Researcher: The target is a hemerythrin domain-containing protein from Actinomycetes, possibly just one domain of it: MCHYCGCRDMPLIKEFIAEHEAVYNLSGDIRRALESGDIDTARRDLVEIQRQLTEHWAGEEQGLFAVMRDDPDCTDYIDALEAEHREMTTDLSTADLTTPEGRQQVLASLATLWPHIEKEEDGLFPMSLTTLSGEQWTAAIDAWERVHRRPVRR

The starting design is a 68-residue minibinder: RPRIIFDPSDDDELYPFEDDDVVFILSFEYLTSPEFRRAFRRFVRDNGISFRDFTFSDFRRFLRELSQ

The two are predicted to dock like this:
């Protein structure tokens, strides 16, 4: 996590960081449930993390990511992040927790979550602070608010 | 830690960017200004930093250089 970045207090970025904390904590709960053989808890939490990730990624992709693509230097980096979103979506939604292979598929996918979050918080978010205009920030905030159906915290 | 303030405003949202020995305080107005973006472009060009390799550590270094 970014301990020294004031961006954690900025509107929109603050919401993404809170969303990252929630999904990361939930990923730990899933891992512990699977390790203890509590498949019912793991299944319930797997449904919930998919719901949270779907909403979180939509808020990123329709807003911040979309405006950052206005800079052609950002395109490949944004493409890579979105590809990771699609890979995790597939891996989590197709896993059969009644099989060892399905449980391992979930564990492997969730193991990529923290490195993915680090790319965003340590790379993407600081870059957005240096590349986006006020108008682009407004557009990114508006998109997030449409997806989440609530205002960003100020 | 010493506080270094970039372009303060009476009613601006101020954002702290902490480092080991200083806290940089930036207003939203300054963060989104053409002047800040131009300074950043000079920094990445001068240091050979590509967007793909940019990290928060580079951002903190940028703020230190900007403050000097």
């Amino acid at each position: 996590m970014c301990h020294y970045c004031g961006c954690r207090d900025m509107p929109l970025i603050k919401e993404f960081i809170a969303e990252h904390e929630a999904v990361y904590n939930l990923s730990g709960d899933i891992r512990r449930a699977l390790e203890s053989g509590d498949i019912d808890t793991a299944r319930r939490d797997l449904v919930e993390i998919q719901r949270q990730l779907t909403e979180h990624w939509a808020g990123e992709e329709q807003g911040l990511f979309a405006v950052m693509r206005d800079d052609p230097d950002c395109t490949d980096y944004i493409d890579a992040l979105e590809a990771e979103h699609r890979e995790m979506t597939t891996d989590l939604s197709t896993a059969d927790l009644t099989t060892p292979e399905g449980r391992q598929q979930v564990l492997a996918s969730l193991a990529t979550l923290w490195p993915h979050i680090e790319k965003e918080e340590d790379g993407l978010f600081p870059m957005s602070l240096t590349t986006l205009s006020g108008e682009q920030w407004t557009a990114a905030i508006d998109a997030w608010e449409r997806v989440h159906r609530r205002p960003v915290r100020r | 830690r010493p506080r270094i303030i970039f372009d303060p405003s009476d009613d601006d949202e101020l954002y702290p960017f902490e480092d080991d020995d200083v806290v940089f305080i930036l207003s939203f107005e300054y963060l989104t200004s053409p002047e800040f973006r131009r300074a950043f472009r000079r920094f990445v060009r001068d240091n050979g930093i590509s967007f793909r390799d940019f990290t928060f550590s580079d951002f903190r270094r940028f703020l230190r250089e900007l403050s000097q």

What does the site look like?

Modeller: It includes the target's N-terminal stretch through Pro11, a helical patch from Asp73 to Ala80, and a largely helical run from Glu121 to Trp137. The starting design has no reliable placement on the target. All structures and binding effects discussed here are predicted by computation, not measured in a laboratory.

Researcher: What happens on mutating the binder's arginine 37 to isoleucine, in its second helix?

Modeller: Computed binding goes down. A long, positive side chain becomes a branched, nonpolar one, but neither version docks convincingly, so contacts cannot explain the drop.

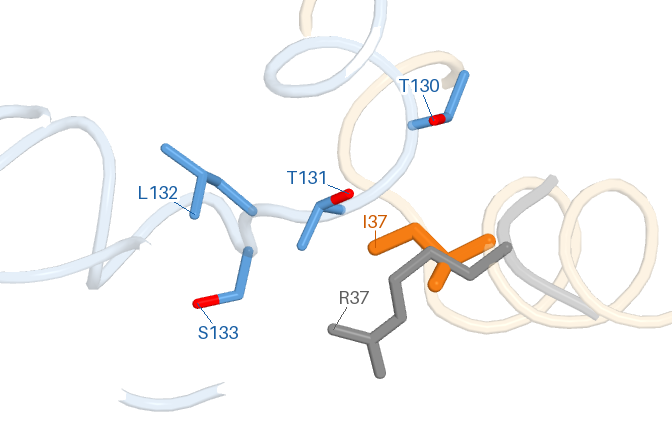
Arginine 37 to isoleucine, with the old side chain gray, the new one orange and target residues Thr130 to Ser133 blue. Only one of the repeated predictions is pictured each time, with dashes for its possible hydrogen bonds; the text follows the consensus of the predictions, so the two can differ.

Researcher: And glutamate 18 to aspartate, in the second strand, with phenylalanine 51 to leucine, in a loop?

Modeller: This mutant is a poorer predicted binder. Both side chains shrink while keeping their acidic or nonpolar character, and the placement stays uncertain.

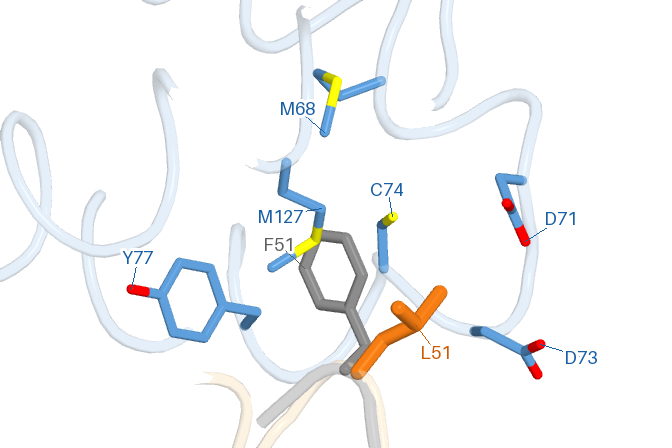
Phenylalanine 51 to leucine, with target residues including Met68, Tyr77 and Met127.

Researcher: How about glutamate 18 to phenylalanine with arginine 37 to lysine?

Modeller: Predicted affinity is about unchanged. The strand trades an acid for a ring and the helix keeps its positive charge, but no clear binding mode emerges. Neither mutation is kept.

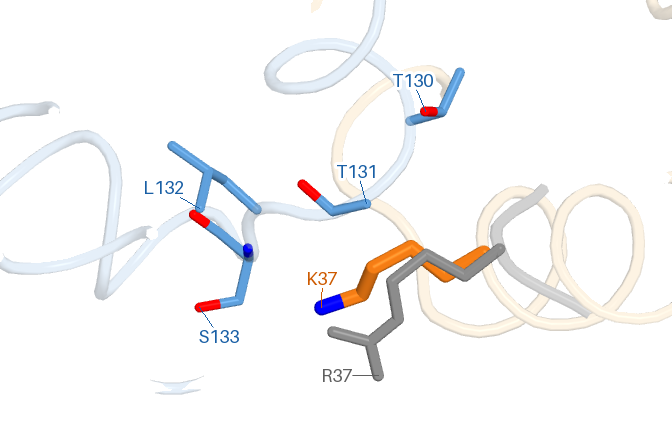
Arginine 37 to lysine, with target residues Thr130 to Ser133.

Researcher: Glutamate 18 to aspartate with phenylalanine 54 to tyrosine, another loop position?

Modeller: The pair is computed to be unfavorable. It shortens the acid and adds a hydroxyl to the ring, with no dependable contacts to show which matters.

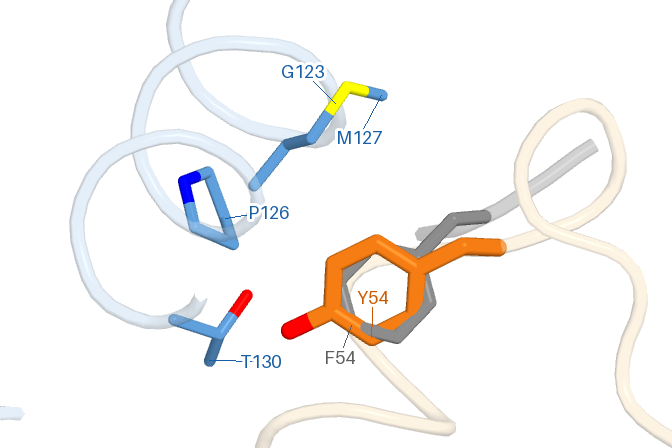
Phenylalanine 54 to tyrosine, with the target's Gly123, Pro126, Met127 and Thr130.

Researcher: What of phenylalanine 51 to tyrosine plus phenylalanine 59 to arginine, in the third helix?

Modeller: That is expected to reduce affinity. Both positions become more polar, and the binder still has no settled position.

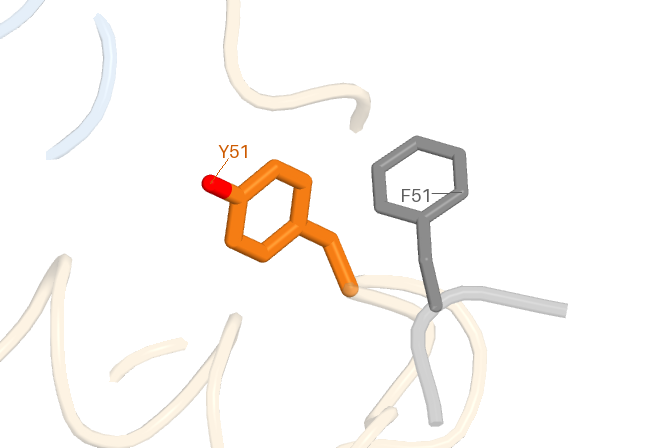
Phenylalanine 51 to tyrosine, with the old binder laid onto the new pose and no target residue near enough to draw.

Researcher: Tyrosine 15 to aspartate, in the second strand, with phenylalanine 54 to methionine?

Modeller: Computed binding falls. Aromatic rings give way to a short acid and a flexible nonpolar chain, but the geometry is too uncertain to reveal a cause.

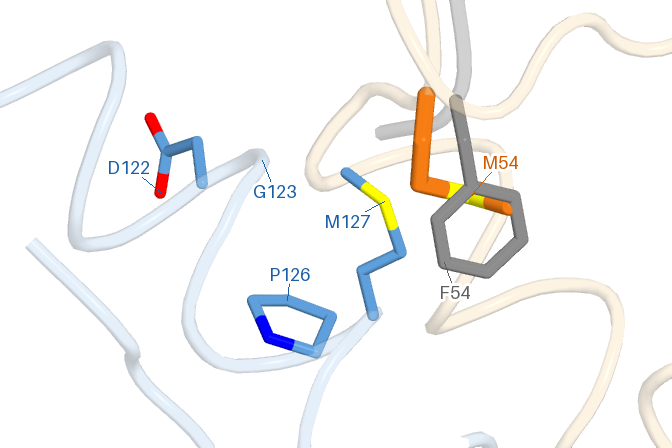
Phenylalanine 54 to methionine, with the target's Asp122, Gly123, Pro126 and Met127.

Researcher: And arginine 1 to methionine, at the binder's N-terminus, with phenylalanine 54 to leucine?

Modeller: The result is a poorer predicted binder. It gives up a positive side chain and some loop bulk, again without a trustworthy interface to inspect.

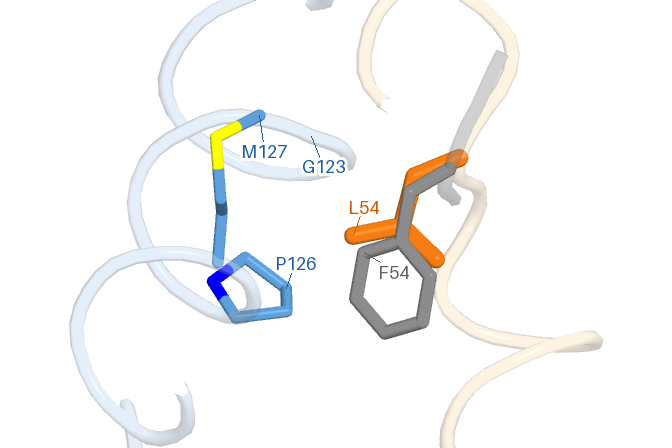
Phenylalanine 54 to leucine, with the target's Gly123, Pro126 and Met127.

Researcher: What about glutamate 18 to phenylalanine with phenylalanine 51 to lysine?

Modeller: Together they are computed to be unfavorable. The binder's net charge shifts in the positive direction, and its docking remains unresolved.

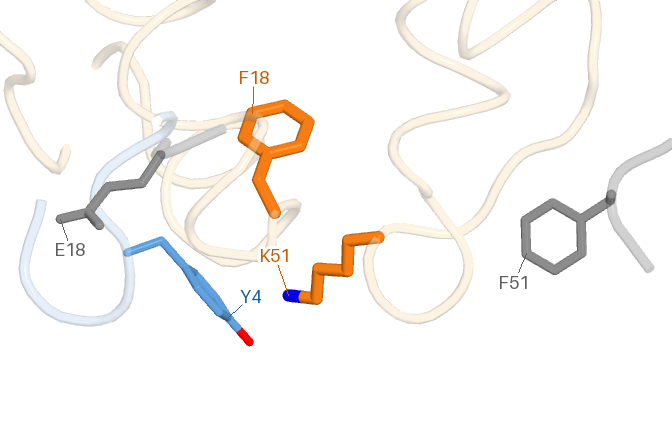
Phenylalanine 51 to lysine and glutamate 18 to phenylalanine, with the target's Tyr4 and the old binder laid onto the new pose.

Researcher: Phenylalanine 59 to tryptophan on its own?

Modeller: The larger ring is expected to reduce affinity, though no reliable contacts say why. The starting sequence is still the working design.

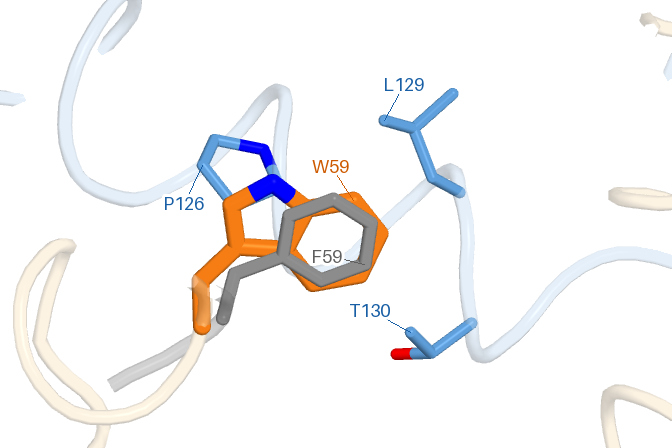
Phenylalanine 59 to tryptophan, with the target's Pro126, Leu129 and Thr130.

Researcher: How about proline 16 to alanine and glutamate 18 to arginine, both in the second strand?

Modeller: The modelled interface improves, and this mutant becomes the working design. The binder now has a defined placement, with backbone-to-backbone hydrogen bonds from its Ala16 to the target's Gly6 and from its Arg18 to the target's Tyr4. Proline lacks an amide hydrogen and restricts the backbone, so replacing it may free the strand to pair with the target. Arginine could also help, and the two effects cannot be separated.

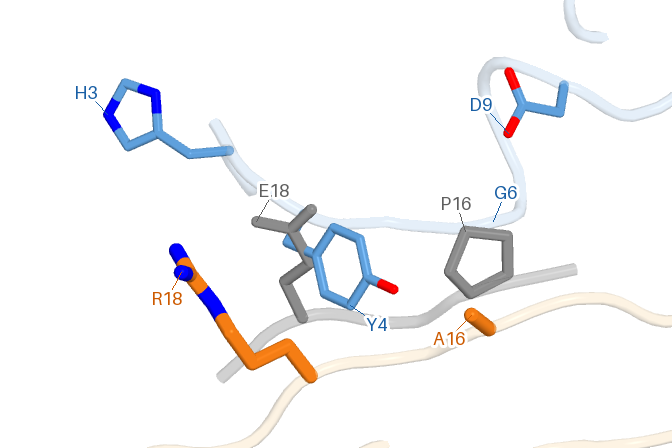
Proline 16 to alanine and glutamate 18 to arginine, with the target's His3, Tyr4, Gly6 and Asp9.

Researcher: What comes of threonine 32 to glutamate, in the first helix, with phenylalanine 40 to leucine, in the second?

Modeller: The modelled interface deteriorates sharply. In the working design, Thr32 rests against the target's Ser133 and Gly134, while Phe40 covers the target's Met127 and Thr130. The mutant can no longer be placed with confidence. A charge in a close contact, the loss of the ring, or both could be responsible.

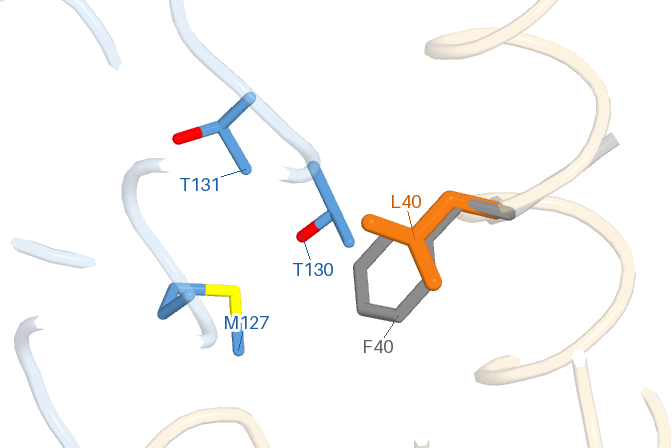
Phenylalanine 40 to leucine, with the mutant laid onto the earlier design's pose beside the target's Met127, Thr130 and Thr131.

Researcher: And aspartate 20 to glycine, in a binder loop?

Modeller: Computed binding holds about level, so the aspartate stays. Neither residue makes a lasting contact with the target, which may explain the tolerance. Elsewhere, the binder's Phe56 replaces its Thr55 in packing against the target's Asp122.

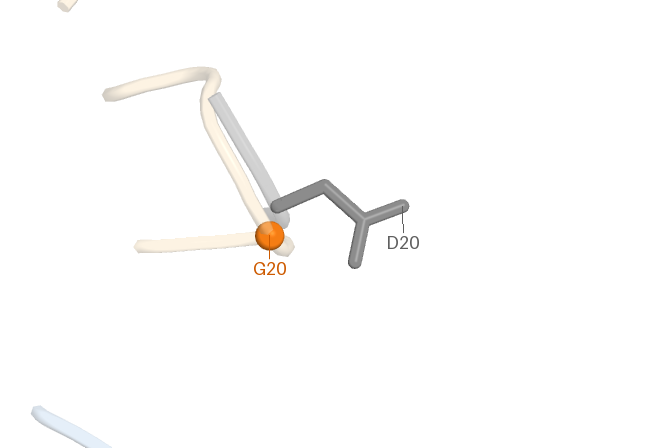
Aspartate 20 to glycine, with no target residue near enough to draw.

Researcher: Phenylalanine 40 to methionine with phenylalanine 56 to leucine, in the third helix?

Modeller: This is a far poorer predicted binder, and it loses its defined placement. In the working design, Phe56 nestles among the target's Cys5, Cys7, Pro126 and Leu129, and its backbone hydrogen-bonds to that of the target's Asp122. Leucine may fill that nonpolar patch less well, but the ring over the target's Met127 and Thr130 is gone too, so neither mutation can be singled out.

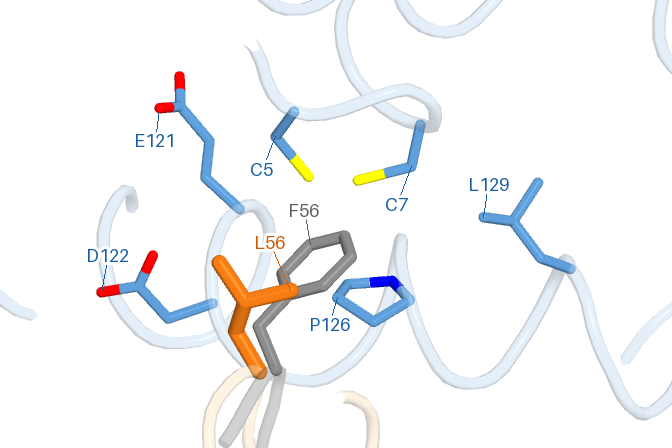
Phenylalanine 56 to leucine, with target residues including Cys5, Cys7, Pro126 and Leu129.

Researcher: What about phenylalanine 40 to glutamine alone?

Modeller: It is computed to be strongly unfavorable, and here position 40 alone is enough to unsettle the docking. A polar amide is probably a poor substitute for a ring lying against the target's Met127 and Thr130. The working design is unchanged.

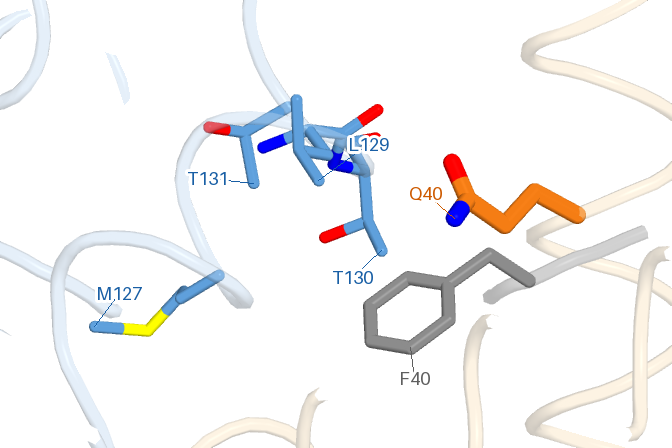
Phenylalanine 40 to glutamine, with the target's Met127, Leu129, Thr130 and Thr131.

Researcher: And phenylalanine 40 to alanine with valine 44 to arginine, one turn along the same helix?

Modeller: Computed binding goes up greatly, and both mutations are carried forward. Ala40 still touches the target's Thr130 but no longer reaches Met127. Where Val44 makes no persistent contact, Arg44 lies against Met127 and hydrogen-bonds to Thr130. The binder's Phe54 also gains contact with Thr130, while its Leu31 loses the target's Leu129, and the bond from its Phe56 to Asp122 is no longer purely between backbones.

Arginine has a long hydrocarbon stem suited to methionine and a polar tip suited to threonine. Since the other mutants lacking Phe40 fare badly, Arg44 plausibly takes over the ring's role while alanine makes room, though neither mutation is seen alone.

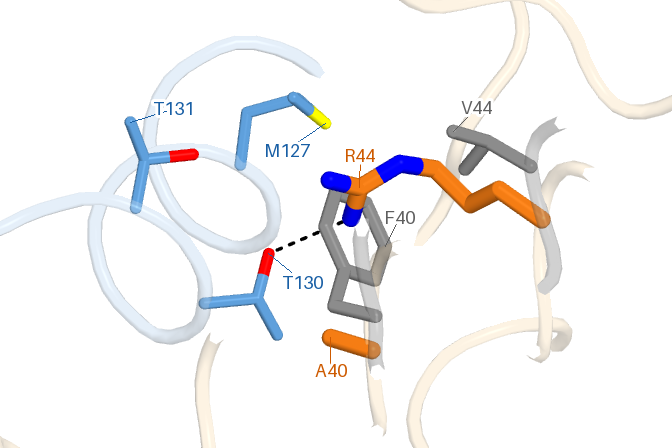
Phenylalanine 40 to alanine and valine 44 to arginine, with the target's Met127, Thr130 and Thr131.

Researcher: What does phenylalanine 51 to alanine do?

Modeller: It is expected to enhance affinity, and it joins the working design. Phe51 contacts the target's Met68, Cys74, Tyr77 and Met127, whereas Ala51 touches Asp73 and Met127. The neighboring binder residue, Arg52, gains a hydrogen bond to the backbone of the target's Asp76, so a smaller side chain may let the loop settle more comfortably.

Farther away, the binder's Leu31 returns to Leu129 and its Phe56 regains the backbone pairing with Asp122, while its Phe36 and Thr55 lose contact with Thr130 and Asp122, respectively. A side chain that touches more of the target is not necessarily the better fit.

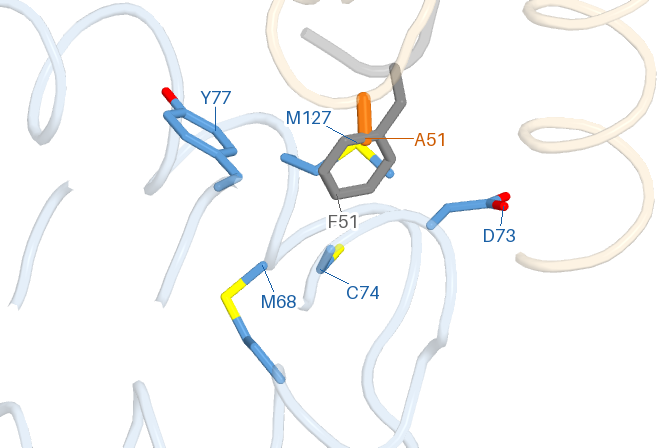
Phenylalanine 51 to alanine, with the target's Met68, Asp73, Cys74, Tyr77 and Met127.

Researcher: How about alanine 40 to threonine with alanine 51 to tyrosine?

Modeller: Computed binding drops steeply, so both alanines stay. Thr40 keeps the contact with the target's Thr130 and adds a hydrogen bond to its backbone. Tyr51 trades the target's Asp73 for Cys74 and Tyr77 while retaining Met127. However, the binder's Arg52 loses its bond to Asp76, and its Arg37 leaves the target's Leu132. That fits the idea that a ring at 51 displaces the loop, although the branched threonine may share the blame.

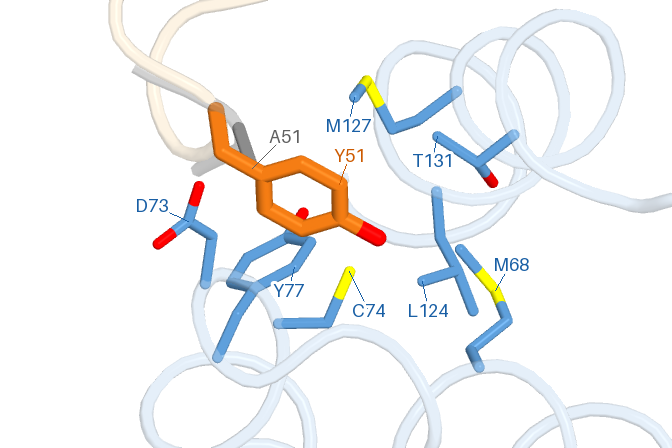
Alanine 51 to tyrosine, with target residues including Asp73, Cys74, Tyr77 and Met127.

Researcher: And leucine 31 to isoleucine, in the first helix?

Modeller: Predicted affinity is much the same, and leucine is retained. Leu31 touches the target's Met10 and Leu129, while Ile31 reaches only Leu129, suggesting that this contact with Met10 contributes little.

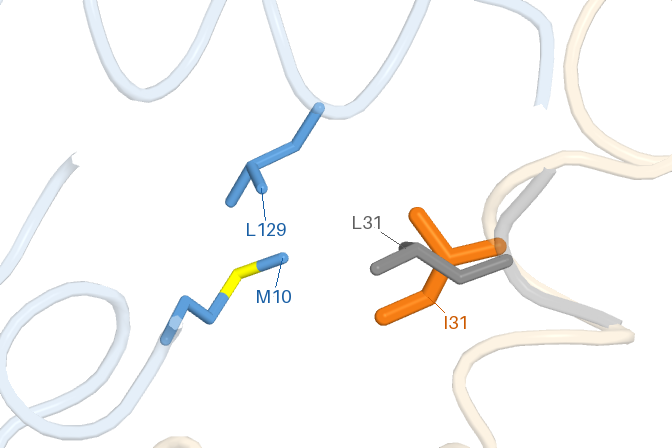
Leucine 31 to isoleucine, with the target's Met10 and Leu129.

Researcher: Which design comes out best overall?

Modeller: The one combining proline 16 to alanine, glutamate 18 to arginine, phenylalanine 40 to alanine, valine 44 to arginine and phenylalanine 51 to alanine. It is a far better predicted binder than the start, with a confidently modelled interface. Its sequence is: RPRIIFDPSDDDELYAFRDDDVVFILSFEYLTSPEFRRAARRFRRDNGISARDFTFSDFRRFLRELSQ

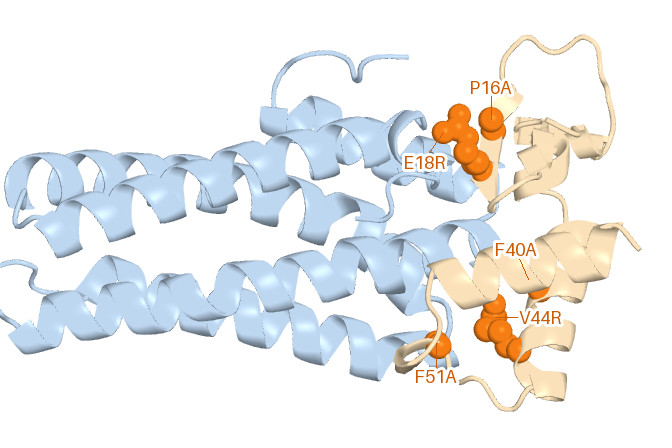
The whole final complex, with the target pale blue, the binder pale orange and side chains that differ from the start as orange spheres.

Researcher: So what does this target want from a binder?

Modeller: The predictions favor mostly nonpolar coverage of the target's Pro126, Met127, Leu129 and Thr130. The binder's Phe54, Phe56 and Phe59 supply it, alongside Arg44, which combines packing with a hydrogen bond, and a small Ala40. Leucine or isoleucine serves at 31. Alanine is favored at 51, where it appears to help Arg52 engage the target's Asp76 and Tyr77.

Along the target's N-terminal stretch, the predictions favor a strand with alanine at 16 and arginine at 18. In the final model, it engages mainly through packing, with the binder's Tyr15 against the target's Asp9 to Pro11, Phe17 against Gly6 and Leu129, and Arg18 against Tyr4. The binder's Phe28, Thr32 and Arg37 extend the interface over the target's region from Thr131 to Trp137.

The predictions argue against a bulky ring at 51, and against removing Phe40 without another way to cover Met127. Every mutant replacing Tyr15, Thr32, Phe54, Phe56 or Phe59 is also a poorer predicted binder, although most of those carry a second mutation or come from a design with no settled placement, so that warning is less firm.